A tyrosine held out on a loop, with a proline and a lysine right behind it, is the landmark of this site on 3-deoxy-manno-octulosonate cytidylyltransferase from Actinomycetes, an enzyme that activates the sugar Kdo by joining it to CMP. The binder is a helical miniprotein of 86 residues. Everything here, complexes and binding effects alike, is computed from modelled interfaces, and nothing has been measured.

The target sequence is: MAATTARQTDAERRRHIAVIPCRWGASRFPGKPLALLGGKPLLWHVHQRCLEAKRLDGAIVATDDERIEAACRELGIDCIRTGEHLTGTDRVAEVAERLPADGYINVQGDEPFIAPGAIDAISEALEHLPPGTLAVNAYTELVDIAAALDSNVVKVVVAAQGDALMFSRHPIPYPKGERPKYARQLGLYGFAGHSLQRFRQLRQGPLERAEGVEMLRFIEHGHAVQMVPVTDDGVAVDTPEDLARASILLARYAEA
The starting binder sequence is: GYEQFLADLEKAAKKIDKAIERGQDKKLWEGLFEMAHTIYMRIDGMDDSDPDKPILKEIFAALVNALRAVEKDPRYAEQVYDDDDR

Structure prediction before any mutation:
Amino acid sequence: MAATTARQTDAERRRHIAVIPCRWGASRFPGKPLALLGGKPLLWHVHQRCLEAKRLDGAIVATDDERIEAACRELGIDCIRTGEHLTGTDRVAEVAERLPADGYINVQGDEPFIAPGAIDAISEALEHLPPGTLAVNAYTELVDIAAALDSNVVKVVVAAQGDALMFSRHPIPYPKGERPKYARQLGLYGFAGHSLQRFRQLRQGPLERAEGVEMLRFIEHGHAVQMVPVTDDGVAVDTPEDLARASILLARYAEA
Amino acid sequence: GYEQFLADLEKAAKKIDKAIERGQDKKLWEGLFEMAHTIYMRIDGMDDSDPDKPILKEIFAALVNALRAVEKDPRYAEQVYDDDDR
């Protein structure tokens, strides 16, 4: 048994589960996880993307709301009831305390078009997490300057070795010289269990509170976050207007 | 506030004017970027009922189009490598 548990071959890949944190009380869009996109709730779409990924051993919705829990039961989606949390990462951390796995992949409930290949890239990066790195996080290049100027889009600056240097809703970096290649943080993260324990132990710092970006908690306490480039520029849904745009996009895919 | 907004606009406008005068496409893009961002931040802080908000949105859209045009101009690509080494 001890020799078996020490095996380090690819055939014994570590167990990774997706956790989809969902809450009812979004101020701009109450009940957003159950809002219908093409006749199915947003959380159903995100869960389907997780089922299509090849490197996951399971996917579970995490919520503090009984309406969301009941909807999951009706849809046949695994669901765990959590306490109330102000951040999605704290909710994933509670799941990690109760459901053993080697890695936890936070797939935000507002990413109905997240690519399964991006989820697999996070799983792969998490399996090879460098010492001192507590998280992996997906990003993509922003080609359109309007998106870089948009404060609802979180920009990330990435070091040559792949570590996040800073996240900001401001258009970073400043274009004093060359026009920068702006990059968008995606709502797709990977953690080891000990990373999530550390996240819960850390207090929110002034950067996290100012920007409203959870990964800044690691960075401001001196822990690395490895960024993972993906080519899929998914459509996030924050408002009813975003849902209308997503519905148009979904209809075009169905016609193709 | 409003005084800072006007000061930031004036600073960006001076950069744009100098860049046009000197044919400096990288500095023109920088000035347009500053102006667009300054206007974006003003819009973001405005009540939707403010009668100036739609006007600023139109100006913002024009600046974004100018940024797109400048970055696609072959002269911009050539100058990015050669002219701004200070």

The landmark is target Tyr174. Around it lie a greasy patch (Ile145, Ala146, Leu149, Pro171, Pro175), an acidic edge (Asp144, Asp150) and a charged stretch (Lys176, Glu178, Arg179). Binder helix 2 does most of the work in the starting model. Its Glu30 and Glu34 hydrogen-bond to Tyr174, Glu30 also pairs with Lys176, and Phe33 fills the greasy patch. From helix 3, Arg68 pairs with Asp144 and Glu71 with Arg179.

The first mutant carries p.Phe60Leu, on helix 3. If this substitution were made, binding to the target would probably be compromised, so the parent sequence stands. Phe60 packs against target Leu149. The model gives no trustworthy placement for Leu60, so its contacts can't be read; a plausible reason is the loss of an aromatic ring from a greasy contact.

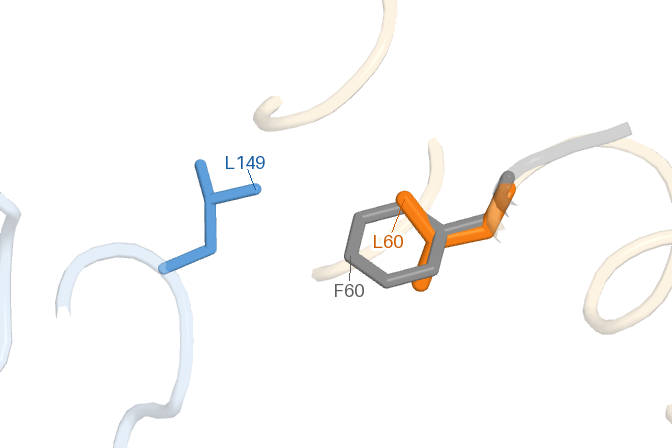
The p.Phe60Leu substitution beside target Leu149, with the old side chain in gray, the new one in orange and the target in blue. Each close-up shows one of several predicted models, with close polar atoms joined by dashes; some don't hold up in repeat predictions, and the text doesn't count them.

The next mutant combines p.Phe33Leu and p.Asp44Glu on helix 2 with p.Val80Ile on helix 4. Bearing all three, the binder is predicted to bind the target less strongly, and none is kept. Phe33 touches Ile145, Leu149, Pro171, Pro175 and Tyr182, Val80 packs on Glu178, and Asp44 only grazes Ser151. The smaller, non-aromatic Leu33 may fill that pocket less well, but the model is unsure of the new interface and the three changes can't be separated.

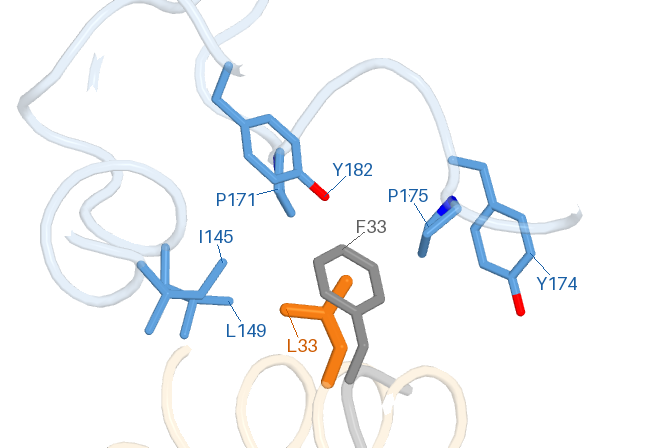
The p.Phe33Leu substitution among target residues Ile145, Leu149, Pro171, Tyr174, Pro175 and Tyr182.

Another mutant pairs p.Tyr40Phe on helix 2 with p.Tyr76Trp on helix 4. Judged against the parent sequence, the pair is predicted to confer diminished binding, and it is dropped. Tyr40 packs on Leu149, Asp150 and Ser151 and hydrogen-bonds to the latter two, while Tyr76 sits at the fringe of Arg179. Phenylalanine lacks the hydroxyl those hydrogen bonds need, which probably contributes, though the new pose is uncertain and Trp76 may share the blame.

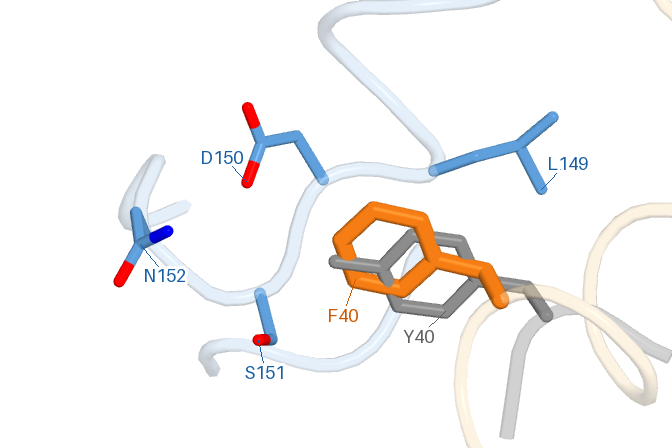
The p.Tyr40Phe substitution near target residues Leu149, Asp150, Ser151 and Asn152.

The same two positions change again in the mutant with p.Tyr40Leu and p.Tyr76Phe. Should the binder carry both, its affinity for the target is expected to fall, and the parent sequence is again retained. Leu40 can't make the hydrogen bonds of Tyr40 to Asp150 and Ser151 either, a likely handicap beside an acidic residue. Once more the model doesn't settle on a reliable interface, and the share of Phe76 is unknown.

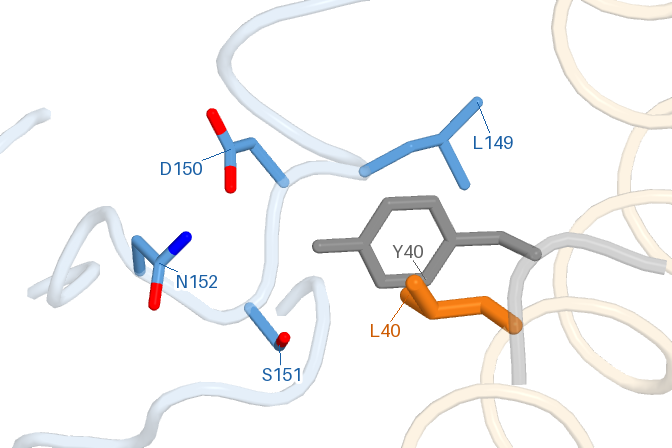
The p.Tyr40Leu substitution near target residues Leu149, Asp150, Ser151 and Asn152.

Next comes a single substitution on helix 2, p.Trp29Tyr. Set against the parent sequence, this variant is predicted to bind tighter, and it becomes the new parent. Trp29 packs on Ile145, Pro175 and Arg179; Tyr29 keeps the last two and gives up Ile145. Elsewhere, Phe33 gains Tyr174 but loses Tyr182, Val64 reaches Ala146, and Tyr76 now packs on Arg179. The smaller aromatic ring perhaps lets its neighbors settle closer.

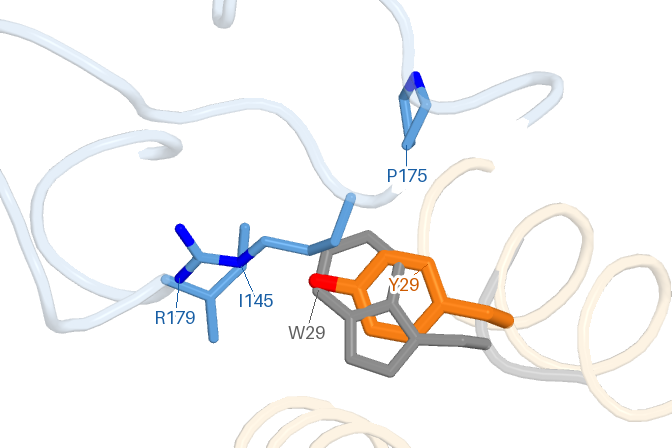
The p.Trp29Tyr substitution beside target residues Ile145, Pro175 and Arg179.

Position 60 returns, this time as p.Phe60Tyr. Were the binder to take on this substitution, the predicted result would be no real change in binding, so Phe60 stays in the parent sequence. Tyr60 packs on Leu149 just as Phe60 does. The aromatic ring is kept, which probably explains the even outcome, and the added hydroxyl finds no target partner in the model.

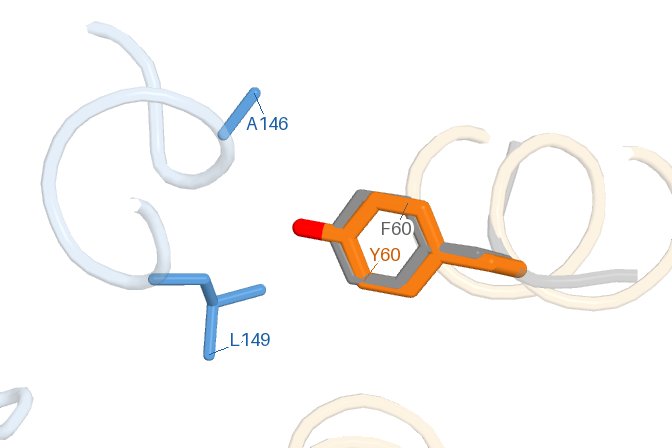
The p.Phe60Tyr substitution near target residues Ala146 and Leu149.

The following mutant has p.Tyr40Lys alone. If this substitution were made, binding would probably be improved, and Lys40 joins Tyr29 in the parent sequence. The packing and hydrogen bonds of Tyr40 with Leu149, Asp150 and Ser151 give way to a single salt bridge with Asp150. Fewer contacts are listed, yet a positive charge facing a negative one is a sensible match, and likely the source of the gain.

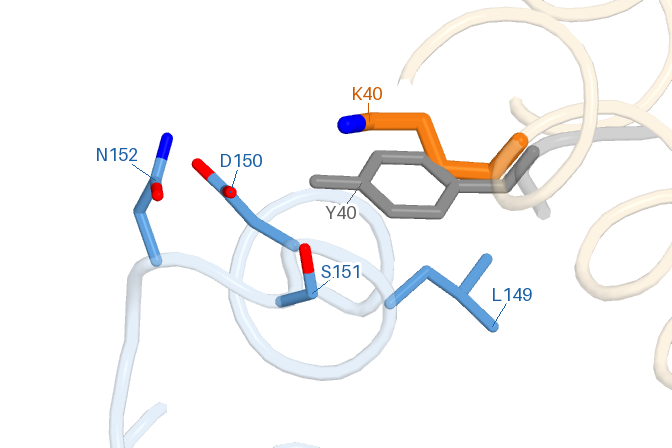
The p.Tyr40Lys substitution near target residues Leu149, Asp150, Ser151 and Asn152.

A triple mutant then brings p.Tyr29Trp on helix 2, p.Val64Met on helix 3 and p.Tyr81Ile on helix 4. Bearing these, the binder is predicted to bind the target much less strongly, and all three are discarded. In the parent sequence, Tyr29 packs on Pro175 and Arg179, Val64 on Ala146, and Tyr81 on Lys176 and Gly177. The bulkier Trp29 may again fit less well, but the model places none of the new side chains dependably, so the large loss can't be assigned.

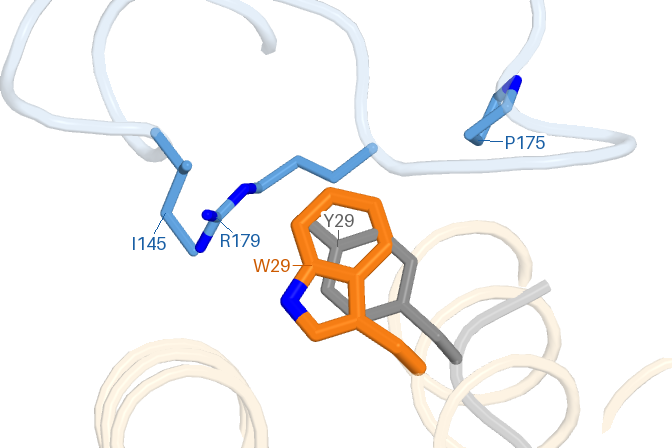
The p.Tyr29Trp substitution beside target residues Ile145, Pro175 and Arg179.

Two of these positions come together in the mutant with p.Phe60Tyr and p.Tyr81Lys. Judged against the parent sequence, the pair is predicted to confer improved binding, and both are carried forward. Tyr60 still packs on Leu149. Lys81 loses the contacts of Tyr81 with Lys176 and Gly177, and Lys26 drops a hydrogen bond to the Gly177 backbone. The contacts therefore don't explain the gain. Tyr60 made no difference alone in an earlier parent, which hints at Lys81 or at the pairing without proving either.

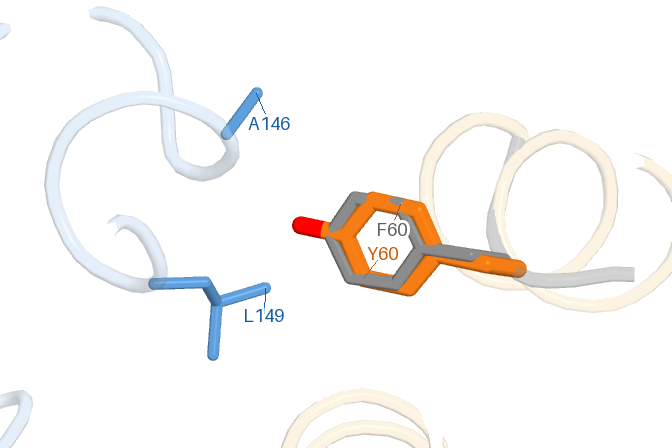
The p.Phe60Tyr substitution near target residues Ala146 and Leu149.

The next mutant has one substitution, p.Asp25Gln, on helix 2. Should the binder carry it, its affinity for the target is expected to fall, and Asp25 is retained. Neither side chain has a steady target contact, and no other contact changes. The substitution removes a negative charge, but the modelled interface doesn't show why that should matter.

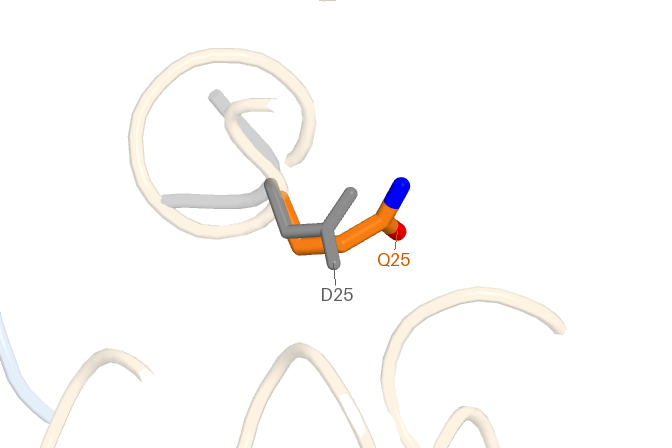
The p.Asp25Gln substitution, with no target residue close enough to be drawn.

The center of helix 2 changes in the mutant with p.Glu30Leu and p.Phe33Thr. Compared with the parent sequence, this variant is predicted to bind far weaker, and it goes no further. Glu30 hydrogen-bonds to Tyr174 and pairs with Lys176; Phe33 packs on Ile145, Leu149, Pro171, Tyr174 and Pro175. Leucine can't supply the charge, and threonine is small and polar for a greasy pocket. Both losses probably count, though no dependable new pose emerges to divide them.

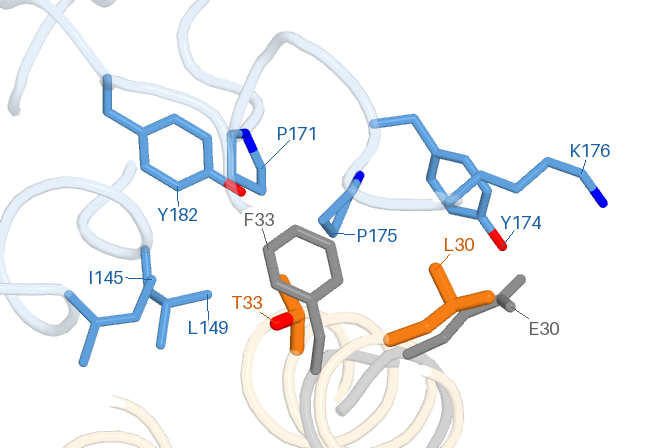
The p.Glu30Leu and p.Phe33Thr substitutions among target residues Ile145, Leu149, Pro171, Tyr174, Pro175, Lys176 and Tyr182.

In a loop of the binder, the next mutant carries p.Asp47Glu. Were the binder to take on this substitution, the predicted result would be essentially no change in binding, and Asp47 remains. Neither residue holds a steady target contact, and both carry the same negative charge, so an even outcome is unsurprising.

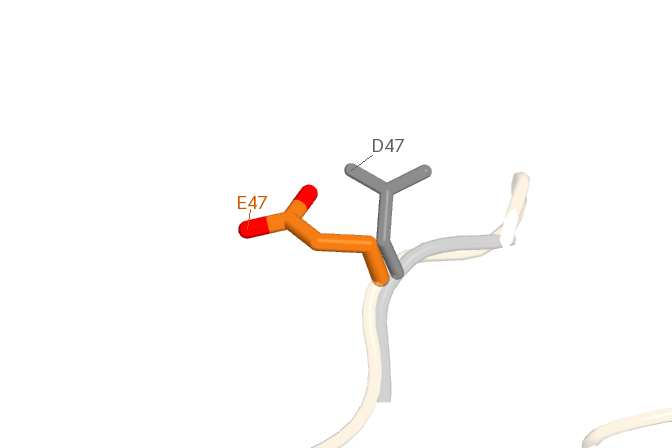
The p.Asp47Glu substitution, with no target residue close enough to be drawn.

Two acidic residues change in the mutant with p.Asp44Thr on helix 2 and p.Glu71Asp on helix 3. If both were made, binding would probably be badly compromised, and the parent sequence stays as it is. Thr44 loses the hydrogen bond of Asp44 to Ser151. Asp71 keeps the salt bridge with Arg179 but not the packing, and Tyr76 loses its contacts there too. New contacts by Lys15, Glu30 and Phe33 evidently don't compensate. The shorter Asp71 may hold Arg179 less well, but the two effects are not isolated.

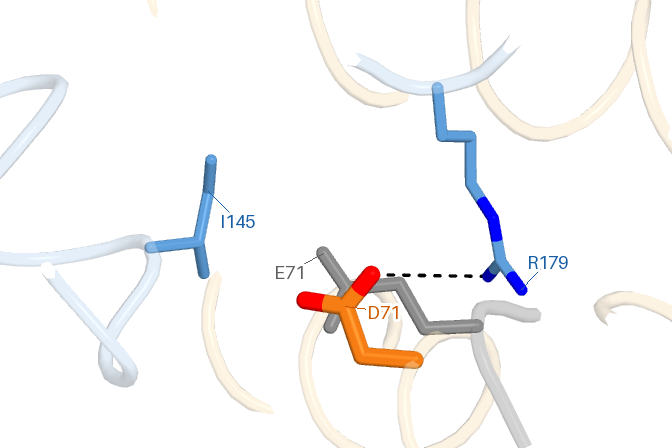
The p.Glu71Asp substitution near target residues Ile145 and Arg179.

A further mutant joins p.Ala19Gly on helix 1 to p.Lys40Phe on helix 2. Bearing both, the binder is predicted to bind the target much less strongly, and neither is kept. Phe40 packs on Asp150 and Ser151, which Lys40 only grazes in the current parent sequence, while His37 loses Leu149. Lys15 and Asp85 gain polar contacts with Tyr174 and Lys176. More contact thus comes with a worse prediction; trading a positive charge for a greasy ring beside Asp150 may be part of it, as may Gly19, which touches nothing on the target but could loosen its helix.

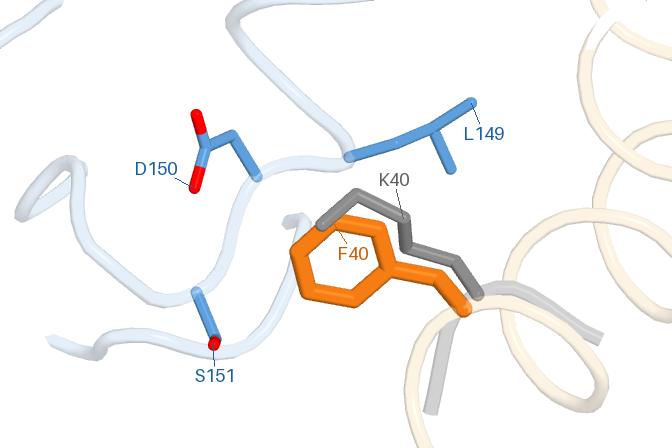
The p.Lys40Phe substitution near target residues Leu149, Asp150 and Ser151.

The next mutant combines p.Asp25Gln and p.Lys26Leu on helix 2 with p.Glu78Gln on helix 4. Judged against the parent sequence, the trio is predicted to confer improved binding, and all three are taken up. Leu26 packs on Gly177 as Lys26 did, while Gln25 and Gln78 have no steady target contact. Tyr29 gains a hydrogen bond to Arg179 and Glu30 packs on Lys176, though Tyr76 loses its packing on Arg179. Replacing Lys26 removes a positive charge near Lys176, a possible benefit. Since p.Asp25Gln alone was predicted to hurt, the gain must depend on its companions, but which one is unresolved.

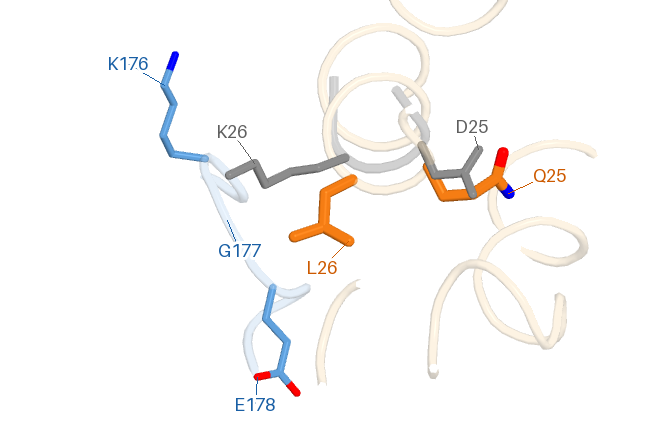
The p.Lys26Leu and p.Asp25Gln substitutions near target residues Lys176, Gly177 and Glu178.

That mutant is the overall best, and its predicted binding is far stronger than that of the starting design. It carries Gln25, Leu26, Tyr29, Lys40, Tyr60, Gln78 and Lys81.

The final binder sequence is: GYEQFLADLEKAAKKIDKAIERGQQLKLYEGLFEMAHTIKMRIDGMDDSDPDKPILKEIYAALVNALRAVEKDPRYAQQVKDDDDR

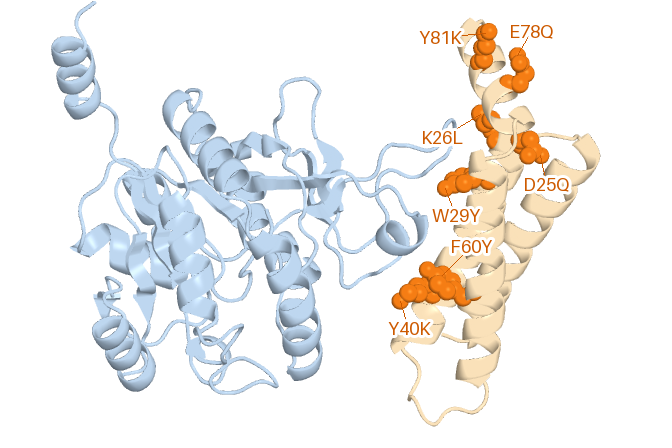
The whole final complex, with the target in pale blue, the binder in pale orange and the side chains that differ from the start as orange spheres.

What this target wants, as far as the predictions go, is a helix with a greasy center and charged flanks. They favor a large aromatic at position 33 for the patch around Leu149 and Pro171, with acids at 30 and 34 for Tyr174 and Lys176; position 34 was never varied, and both tests at 33 came with other changes. Position 29 favors tyrosine over tryptophan, against Pro175 and Arg179. Position 60 wants an aromatic ring on Leu149, and phenylalanine and tyrosine look interchangeable there. At position 40, beside Asp150, lysine is favored over tyrosine, and purely greasy side chains are best avoided, although the lysine's salt bridge is not steady in later models. Glutamate at 71, facing Arg179, and aspartate at 44, near Ser151, seem worth keeping, with the caution that their replacements were only tried alongside others. Lysine at 81 and leucine at 26 arrived in favorable combinations, so their own worth remains open. Finally, residues without target contacts are not automatically free to change: position 47 tolerates a like-charged swap, while position 25 depends on what surrounds it.